Q: What chemical problem does this site on the cell division protein ZapA, from Acetobacteraceae, pose for a nanobody?

A: Much of it is loop made of small residues, offering exposed backbone and little side chain to grip. Arginines and a tyrosine lie nearby, so a binder must combine close packing with well-placed polar groups. Every structure and binding effect described here is computed, not measured.

Q: These are the sequences, each numbered sequentially, without an antibody numbering scheme.

Target: MAQIMLRINGYAYTIGCRDGEERHLELMGAEVNRYVERIRASAGPSGEARMLVMASLIMADEMAELRAKLGSITADGKPDDRLDNQLNRMADRAEEIADSLERPAHLREQDA

Starting nanobody: EVQLVESGGGQVETGGSLRLSCQASGSTVKIQQMAWFRQRPGKEREFVATINWDDGSTTYGSSVKGRFTISRDNAKSTVYLQMNSLKPEDTAVYYCYANTDDGESWGQGTQVTVSS

Co-folded model of the target and the binder:
Amino acid sequence: MAQIMLRINGYAYTIGCRDGEERHLELMGAEVNRYVERIRASAGPSGEARMLVMASLIMADEMAELRAKLGSITADGKPDDRLDNQLNRMADRAEEIADSLERPAHLREQDA
Amino acid sequence: EVQLVESGGGQVETGGSLRLSCQASGSTVKIQQMAWFRQRPGKEREFVATINWDDGSTTYGSSVKGRFTISRDNAKSTVYLQMNSLKPEDTAVYYCYANTDDGESWGQGTQVTVSS
């Protein structure tokens, strides 16, 4: 388990992450901060929470647009069975991992 | 609570210059950024310039970029706005702003009037 520090809107945030994910999270923090900088350039600074909400709304809007484009591509020619199958396999694998972590406590040390 | 006191406003002719100052006092909380906003007659308050307190990086509104410069003196907890090449449309009440660990603070404003 590792920790990194992200600086967003001038505020420092210490966030835990899995070993090996530090660089990726730093890049994602920088991406979030670019949205904040865009808002600051047009409307100026505002409070910590308000800036994050505004940045989140912009990211959510862009995500919705990207999802619409993916649906359009899938609908344009034929179903993309490979993408759907890959997503389903990833979901199945995540469920298997979650189930193994939640095995009955008598197979692990039980407390409370 | 952080208190902000502006100074340096006044009247100047078109093409002239003014320097605004704003000193933060009354609190030991960390300042994250300081900024200037302005409110022109009949308009909503608009962003002018901001400076991050720790690394000194700056951002400017498009209407003032190239003409105004924001700077800081960390030892005095003071931010400055150097306004050059002033135009009548720069006439406004200029407000100092600080964003701190305890929240936002605003100054009372200082009038800048640019005459033709």
């Amino acid at each position: 388990m590792a920790q990194i520090m992200l600086r967003i809107n001038g505020y420092a945030y210490t966030i835990g992450c899995r070993d090996g994910e530090e660089r990726h999270l730093e890049l994602m923090g920088a991406e979030v901060n670019r949205y904040v900088e865009r808002i600051r350039a047009s409307a100026g600074p505002s409070g910590e929470a308000r800036m994050l909400v505004m940045a989140s709304l912009i990211m959510a809007d862009e995500m919705a647009e990207l999802r619409a484009k993916l649906g359009s591509i899938t609908a344009d020619g034929k179903p993309d069975d490979r993408l759907d199958n890959q997503l389903n396999r990833m979901a199945d694998r995540a469920e298997e991992i979650a189930d193994s972590l939640e095995r009955p406590a008598h197979l692990r040390e039980q407390d409370a | 609570e952080v208190q902000l006191v502006e100074s340096g406003g006044g009247q100047v002719e078109t093409g002239g210059s003014l320097r605004l100052s704003c000193q933060a006092s009354g609190s030991t909380v960390k300042i994250q950024q300081m900024a200037w906003f302005r409110q022109r007659p009949g308009k909503e308050r608009e962003f002018v310039a901001t400076i991050n307190w720790d690394d000194g990086s700056t951002t400017y509104g498009s209407s003032v970029k190239g003409r105004f410069t924001i700077s800081r003196d960390n030892a005095k907890s003071t931010v400055y706005l150097q306004m050059n090449s002033l135009k009548p449309e720069d006439t406004a009440v200029y407000y100092c702003y600080a964003n701190t660990d305890d929240g936002e603070s605003w100054g009372q404003g200082t009038q800048v009037t640019v005459s033709s």

How do they meet?

A: The binder's A35, F37, F47, T50 and Y97 gather around target P45, in the loop from G44 to G47. Binder Q32, Q33 and N99 meet the target's N9 to Y11 stretch, and binder D54 forms a salt bridge with target R7.

Q: The first edit is Y97I in CDR3, where the tyrosine packs against target P45 and S46. What happens?

A: The calculation disfavors it, and the starting design stays. The variant has no reliable pose, so its contacts are unknown. Isoleucine may lack the reach and flat face to cover the loop.

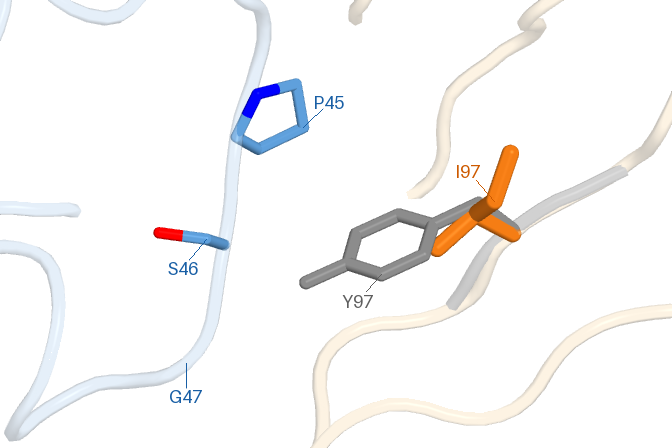
Y97I overlaid on the earlier pose near target P45, S46 and G47, with the old side chain gray, the new orange and target residues blue. Dashes in these pictures mark polar contacts in a single prediction; the text goes by what most predictions agree on, which may be fewer bonds.

Q: In CDR1, Q32 rests against target G10 and Y11. What about Q32F?

A: This variant is more likely to bind, by the model, and becomes the best design so far. F32 touches the same two residues, while binder Q33 gains contact with target R40. An aromatic ring probably packs better than an amide against glycine and tyrosine.

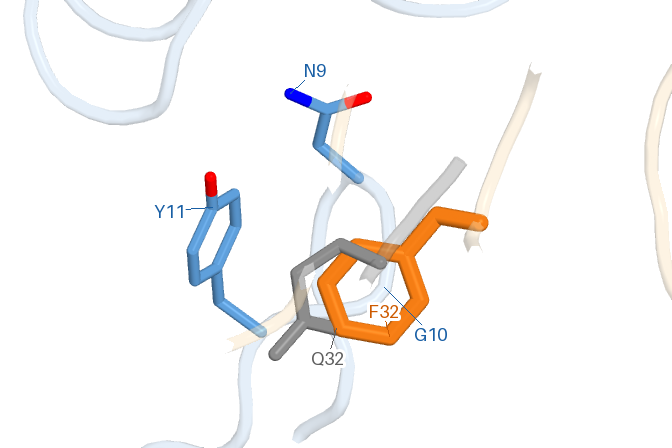
Q32F beside target N9, G10 and Y11.

Q: CDR3's E104 touches target G47 and hydrogen-bonds to its backbone. How does E104Y fare?

A: It is strongly disfavored by the calculation, so E104 stays. The model cannot place the variant with confidence. A rigid ring may be unable to reproduce the carboxylate's hold on the backbone.

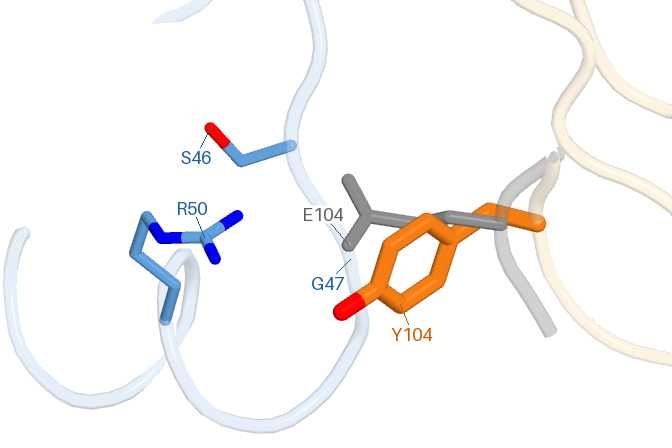
E104Y overlaid on the earlier pose near target S46, G47 and R50.

Q: N52 in CDR2 only grazes target R40. What does N52L do?

A: The calculation favors it, and it is carried forward. L52 packs against R40, plausibly along the arginine's hydrocarbon stem. Binder Q33 leaves R40 and hydrogen-bonds to target N9, the D54 salt bridge to R7 is regained, and binder K30 no longer sits near that like-charged arginine.

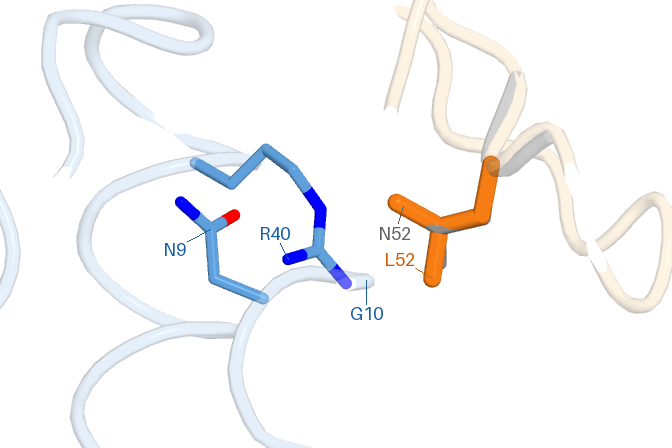
N52L near target N9, G10 and R40, with the old binder overlaid on the new pose.

Q: Next is F32Y+T50V. F32 lies against target Y11, and CDR2's T50 against R40 and P45. How does the pair do?

A: By the model it is more likely to bind, and both edits are kept. Each new residue retains those partners, while binder Q33 shifts its hydrogen bond to the backbone of target N9. Valine swaps a hydroxyl for a methyl, which may suit the proline, but neither edit can be credited separately.

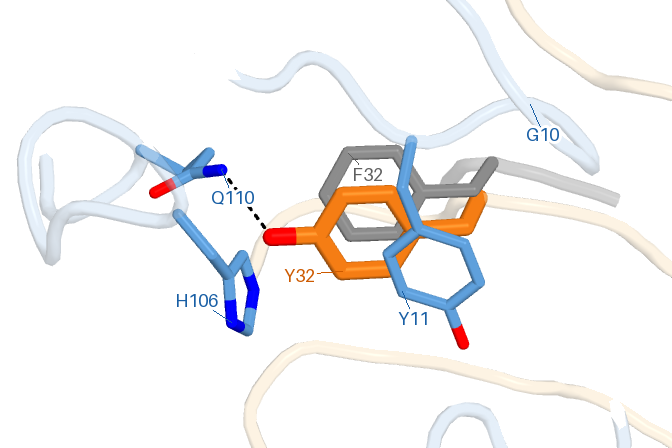
F32Y with target G10, Y11, H106 and Q110.

Q: L52 now touches target N9 and R40, and CDR2's T59 touches A41. What comes of L52N+T59V?

A: The pair is much less likely to bind, by the model, and is dropped. No dependable pose emerges. Lost leucine packing could be responsible, as could the missing threonine hydroxyl; this variant cannot separate them.

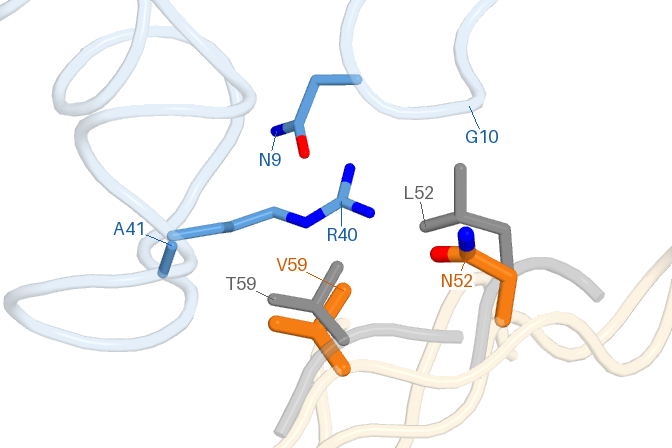
L52N+T59V near target N9, G10, R40 and A41.

Q: E104 contacts target S46 and G47, with its hydrogen bond to the G47 backbone. And E104V?

A: The calculation strongly disfavors it, leaving the best design so far unchanged. Its placement is uncertain, but valine is short and has no side-chain group to make that bond.

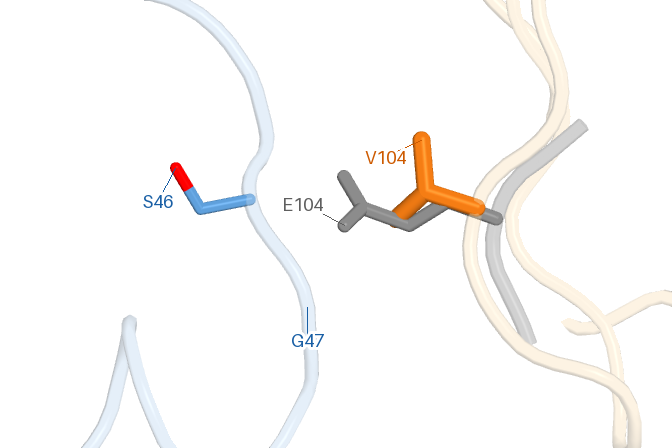
E104V beside target S46 and G47.

Q: What if the same glutamate, against S46 and G47, is replaced through E104S?

A: That is disfavored by the calculation, and E104 remains. Serine only brushes the two residues, although binder Y97 picks up contact with S46 and a hydrogen bond to the G47 backbone. Polarity without reach seems insufficient here.

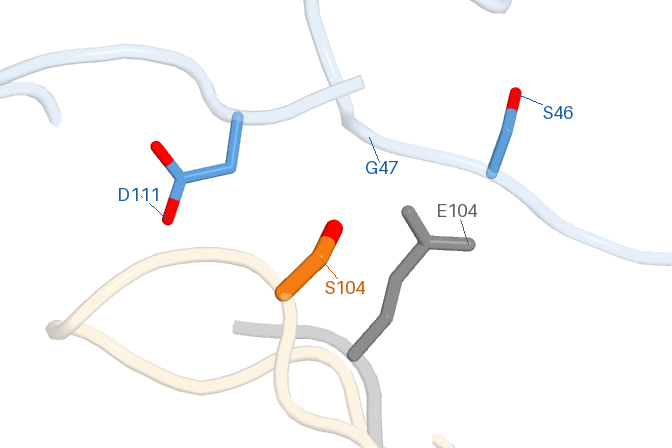
E104S with target S46, G47 and D111.

Q: What does L52N do alone, replacing the leucine that lies against target N9 and R40?

A: By the model, the variant is far less likely to bind, so L52 stays. Binder N52 and T59 both hydrogen-bond to R40, yet exposed bonds, which compete with water, apparently cannot replace nonpolar packing. This edit could account for the earlier pair's result, leaving T59V's own effect unknown.

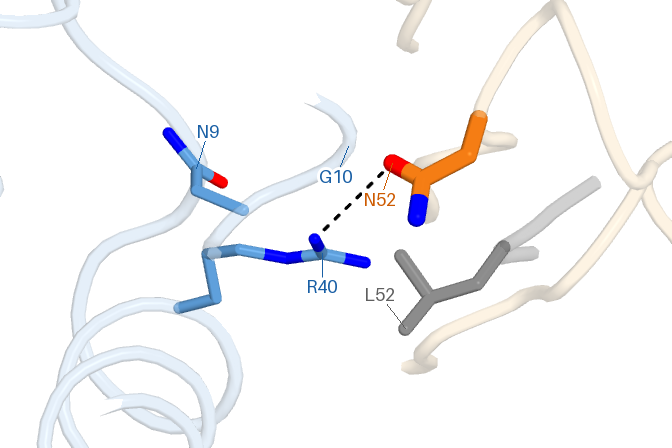
L52N beside target N9, G10 and R40.

Q: D101 in CDR3 has no lasting contact with the target. Does D101T matter?

A: The prediction is essentially unchanged, and the edit is not adopted. Threonine finds no steady partner either, which probably explains the indifference.

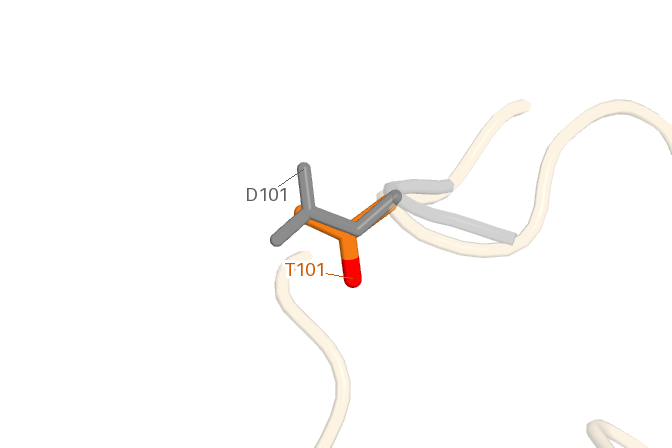
D101T, with the old binder overlaid on the new pose and no target residue near enough to draw.

Q: CDR3's N99 hydrogen-bonds to the backbone of target S46. What follows from N99E?

A: It is favored by the calculation and joins the best design so far. E99 hydrogen-bonds to both target Y11 and the G47 backbone, and packs against G47. The longer side chain seems to bridge the two parts of the site. Binder Y97 also bonds to the G47 backbone, while E104 gives up its own bond there and its contact with S46.

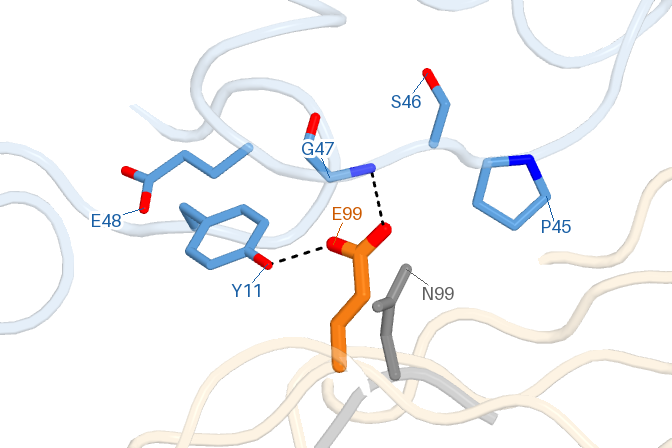
N99E among target Y11, P45, S46, G47 and E48.

Q: Binder Y32 packs against target Y11. How is Y32L judged?

A: It is much less likely to bind, by the model, and Y32 is retained. Leucine still touches Y11, but binder Q33 loses its bond to the N9 backbone, and Y97 and E99 lose theirs to G47, with Y97 moving to S46. A ring at position 32 may seat the binder in a way that hydrophobicity alone does not.

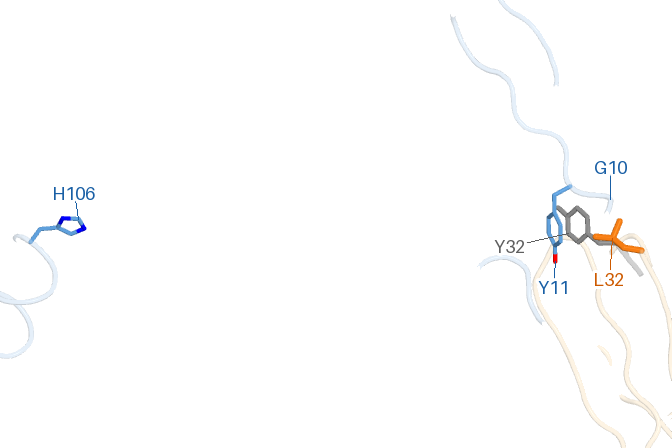
Y32L with target G10, Y11 and H106.

Q: T59 sits against target A41. What is the result of T59H?

A: The calculation strongly disfavors this variant, which is set aside. With no trustworthy pose, crowding of the target helix by the larger ring is only a possible explanation.

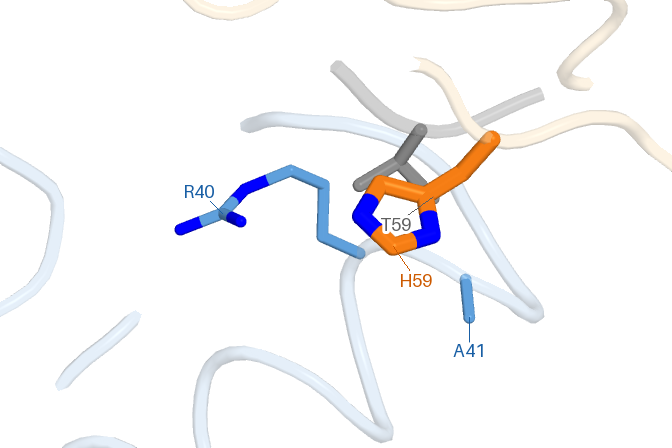
T59H near target R40 and A41.

Q: Y97 now covers target P45 and hydrogen-bonds to the G47 backbone. What about Y97T?

A: Binding becomes far less likely, by the model, so the tyrosine stays. The variant has no settled position on the target. Threonine offers a hydroxyl but, like isoleucine, presumably lacks the ring's length and surface.

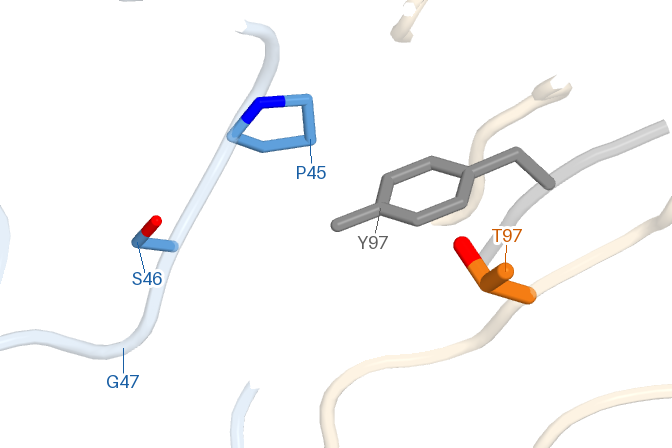
Y97T beside target P45, S46 and G47.

Q: Neither D101 nor D102 in CDR3 steadily touches the target. How does D101E+D102Y compare?

A: The calculation rates it about the same, and both aspartates stay. Neither replacement makes a lasting contact, so this part of CDR3 appears to contribute little directly.

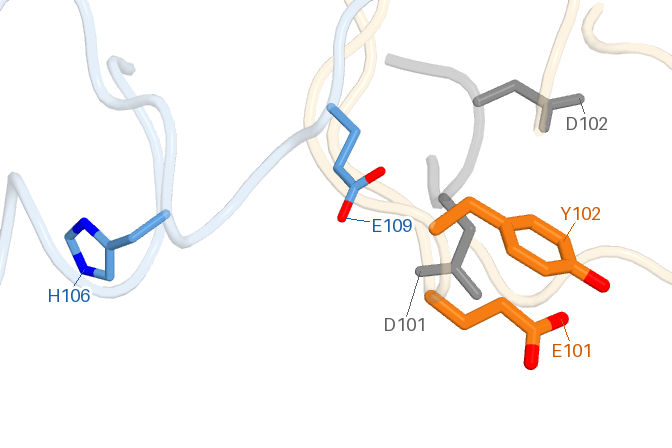
D101E+D102Y with target H106 and E109.

Q: With E99 present, E104 only packs against target G47. What does E104Y do in this setting?

A: It is disfavored by the calculation and not kept. Y104 makes no steady target contact. The penalty is smaller than before, perhaps because E99 and Y97 now hold the G47 backbone, although the designs differ elsewhere too.

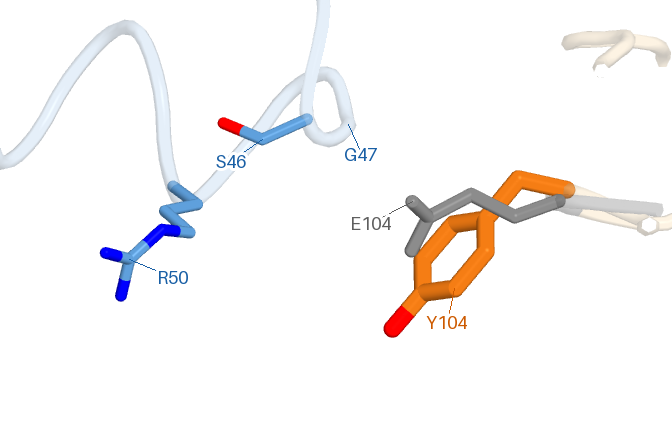
E104Y near target S46, G47 and R50.

Q: E99 hydrogen-bonds to target Y11 and the G47 backbone, and packs against G47. What about E99Y?

A: By the model, it is far less likely to bind, and E99 stays. No convincing pose is found. A bulky ring probably cannot make both bonds in the space that glutamate occupies.

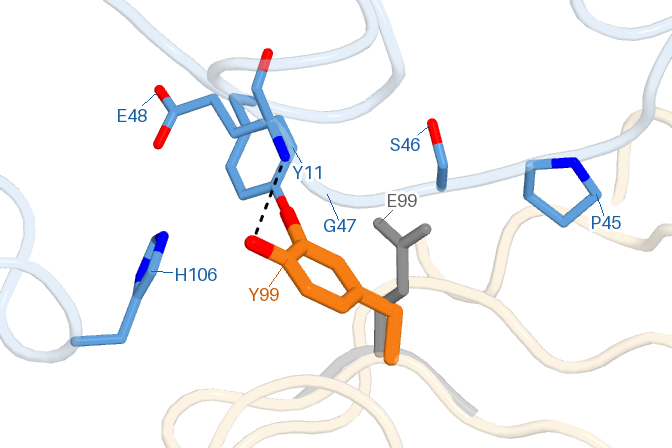
E99Y among target Y11, P45, S46, G47, E48 and H106.

Q: Which design is best overall?

A: The one carrying Q32Y+T50V+N52L+N99E. The calculation strongly favors it over the start, and its predicted interface is confident.

Final nanobody: EVQLVESGGGQVETGGSLRLSCQASGSTVKIYQMAWFRQRPGKEREFVAVILWDDGSTTYGSSVKGRFTISRDNAKSTVYLQMNSLKPEDTAVYYCYAETDDGESWGQGTQVTVSS

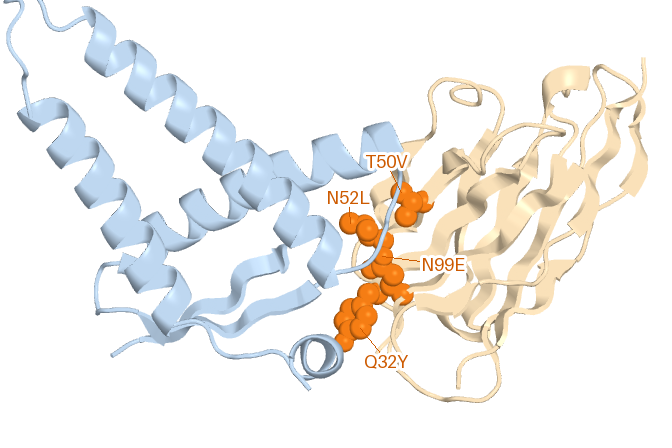
The final complex, with the target pale blue, the binder pale orange and side chains that differ from the start as orange spheres.

Q: What does this target want from a binder?

A: The predictions favor an aromatic ring at binder position 32 against target Y11, leucine at 52 against R40, and glutamate at 99 linking Y11 to the G47 backbone. They also favor keeping Y97 over P45, E104 beside G47, and the compact T59 against A41.

Binder A35, F37, F47 and V50 complete the nonpolar surface around P45, while Q33 bonds to target N9 and D54 pairs with R7. Of these, only position 50 is varied, and never alone, so their individual importance is untested. Positions 101 and 102 tolerate the replacements tried.

The predictions argue against leucine at 32, asparagine at 52, histidine at 59, short branched side chains at 97, tyrosine at 99, and tyrosine, valine or serine at 104. Overall, they favor nonpolar cover for the target's proline and arginine stem, with polar side chains long enough to reach its exposed loop backbone.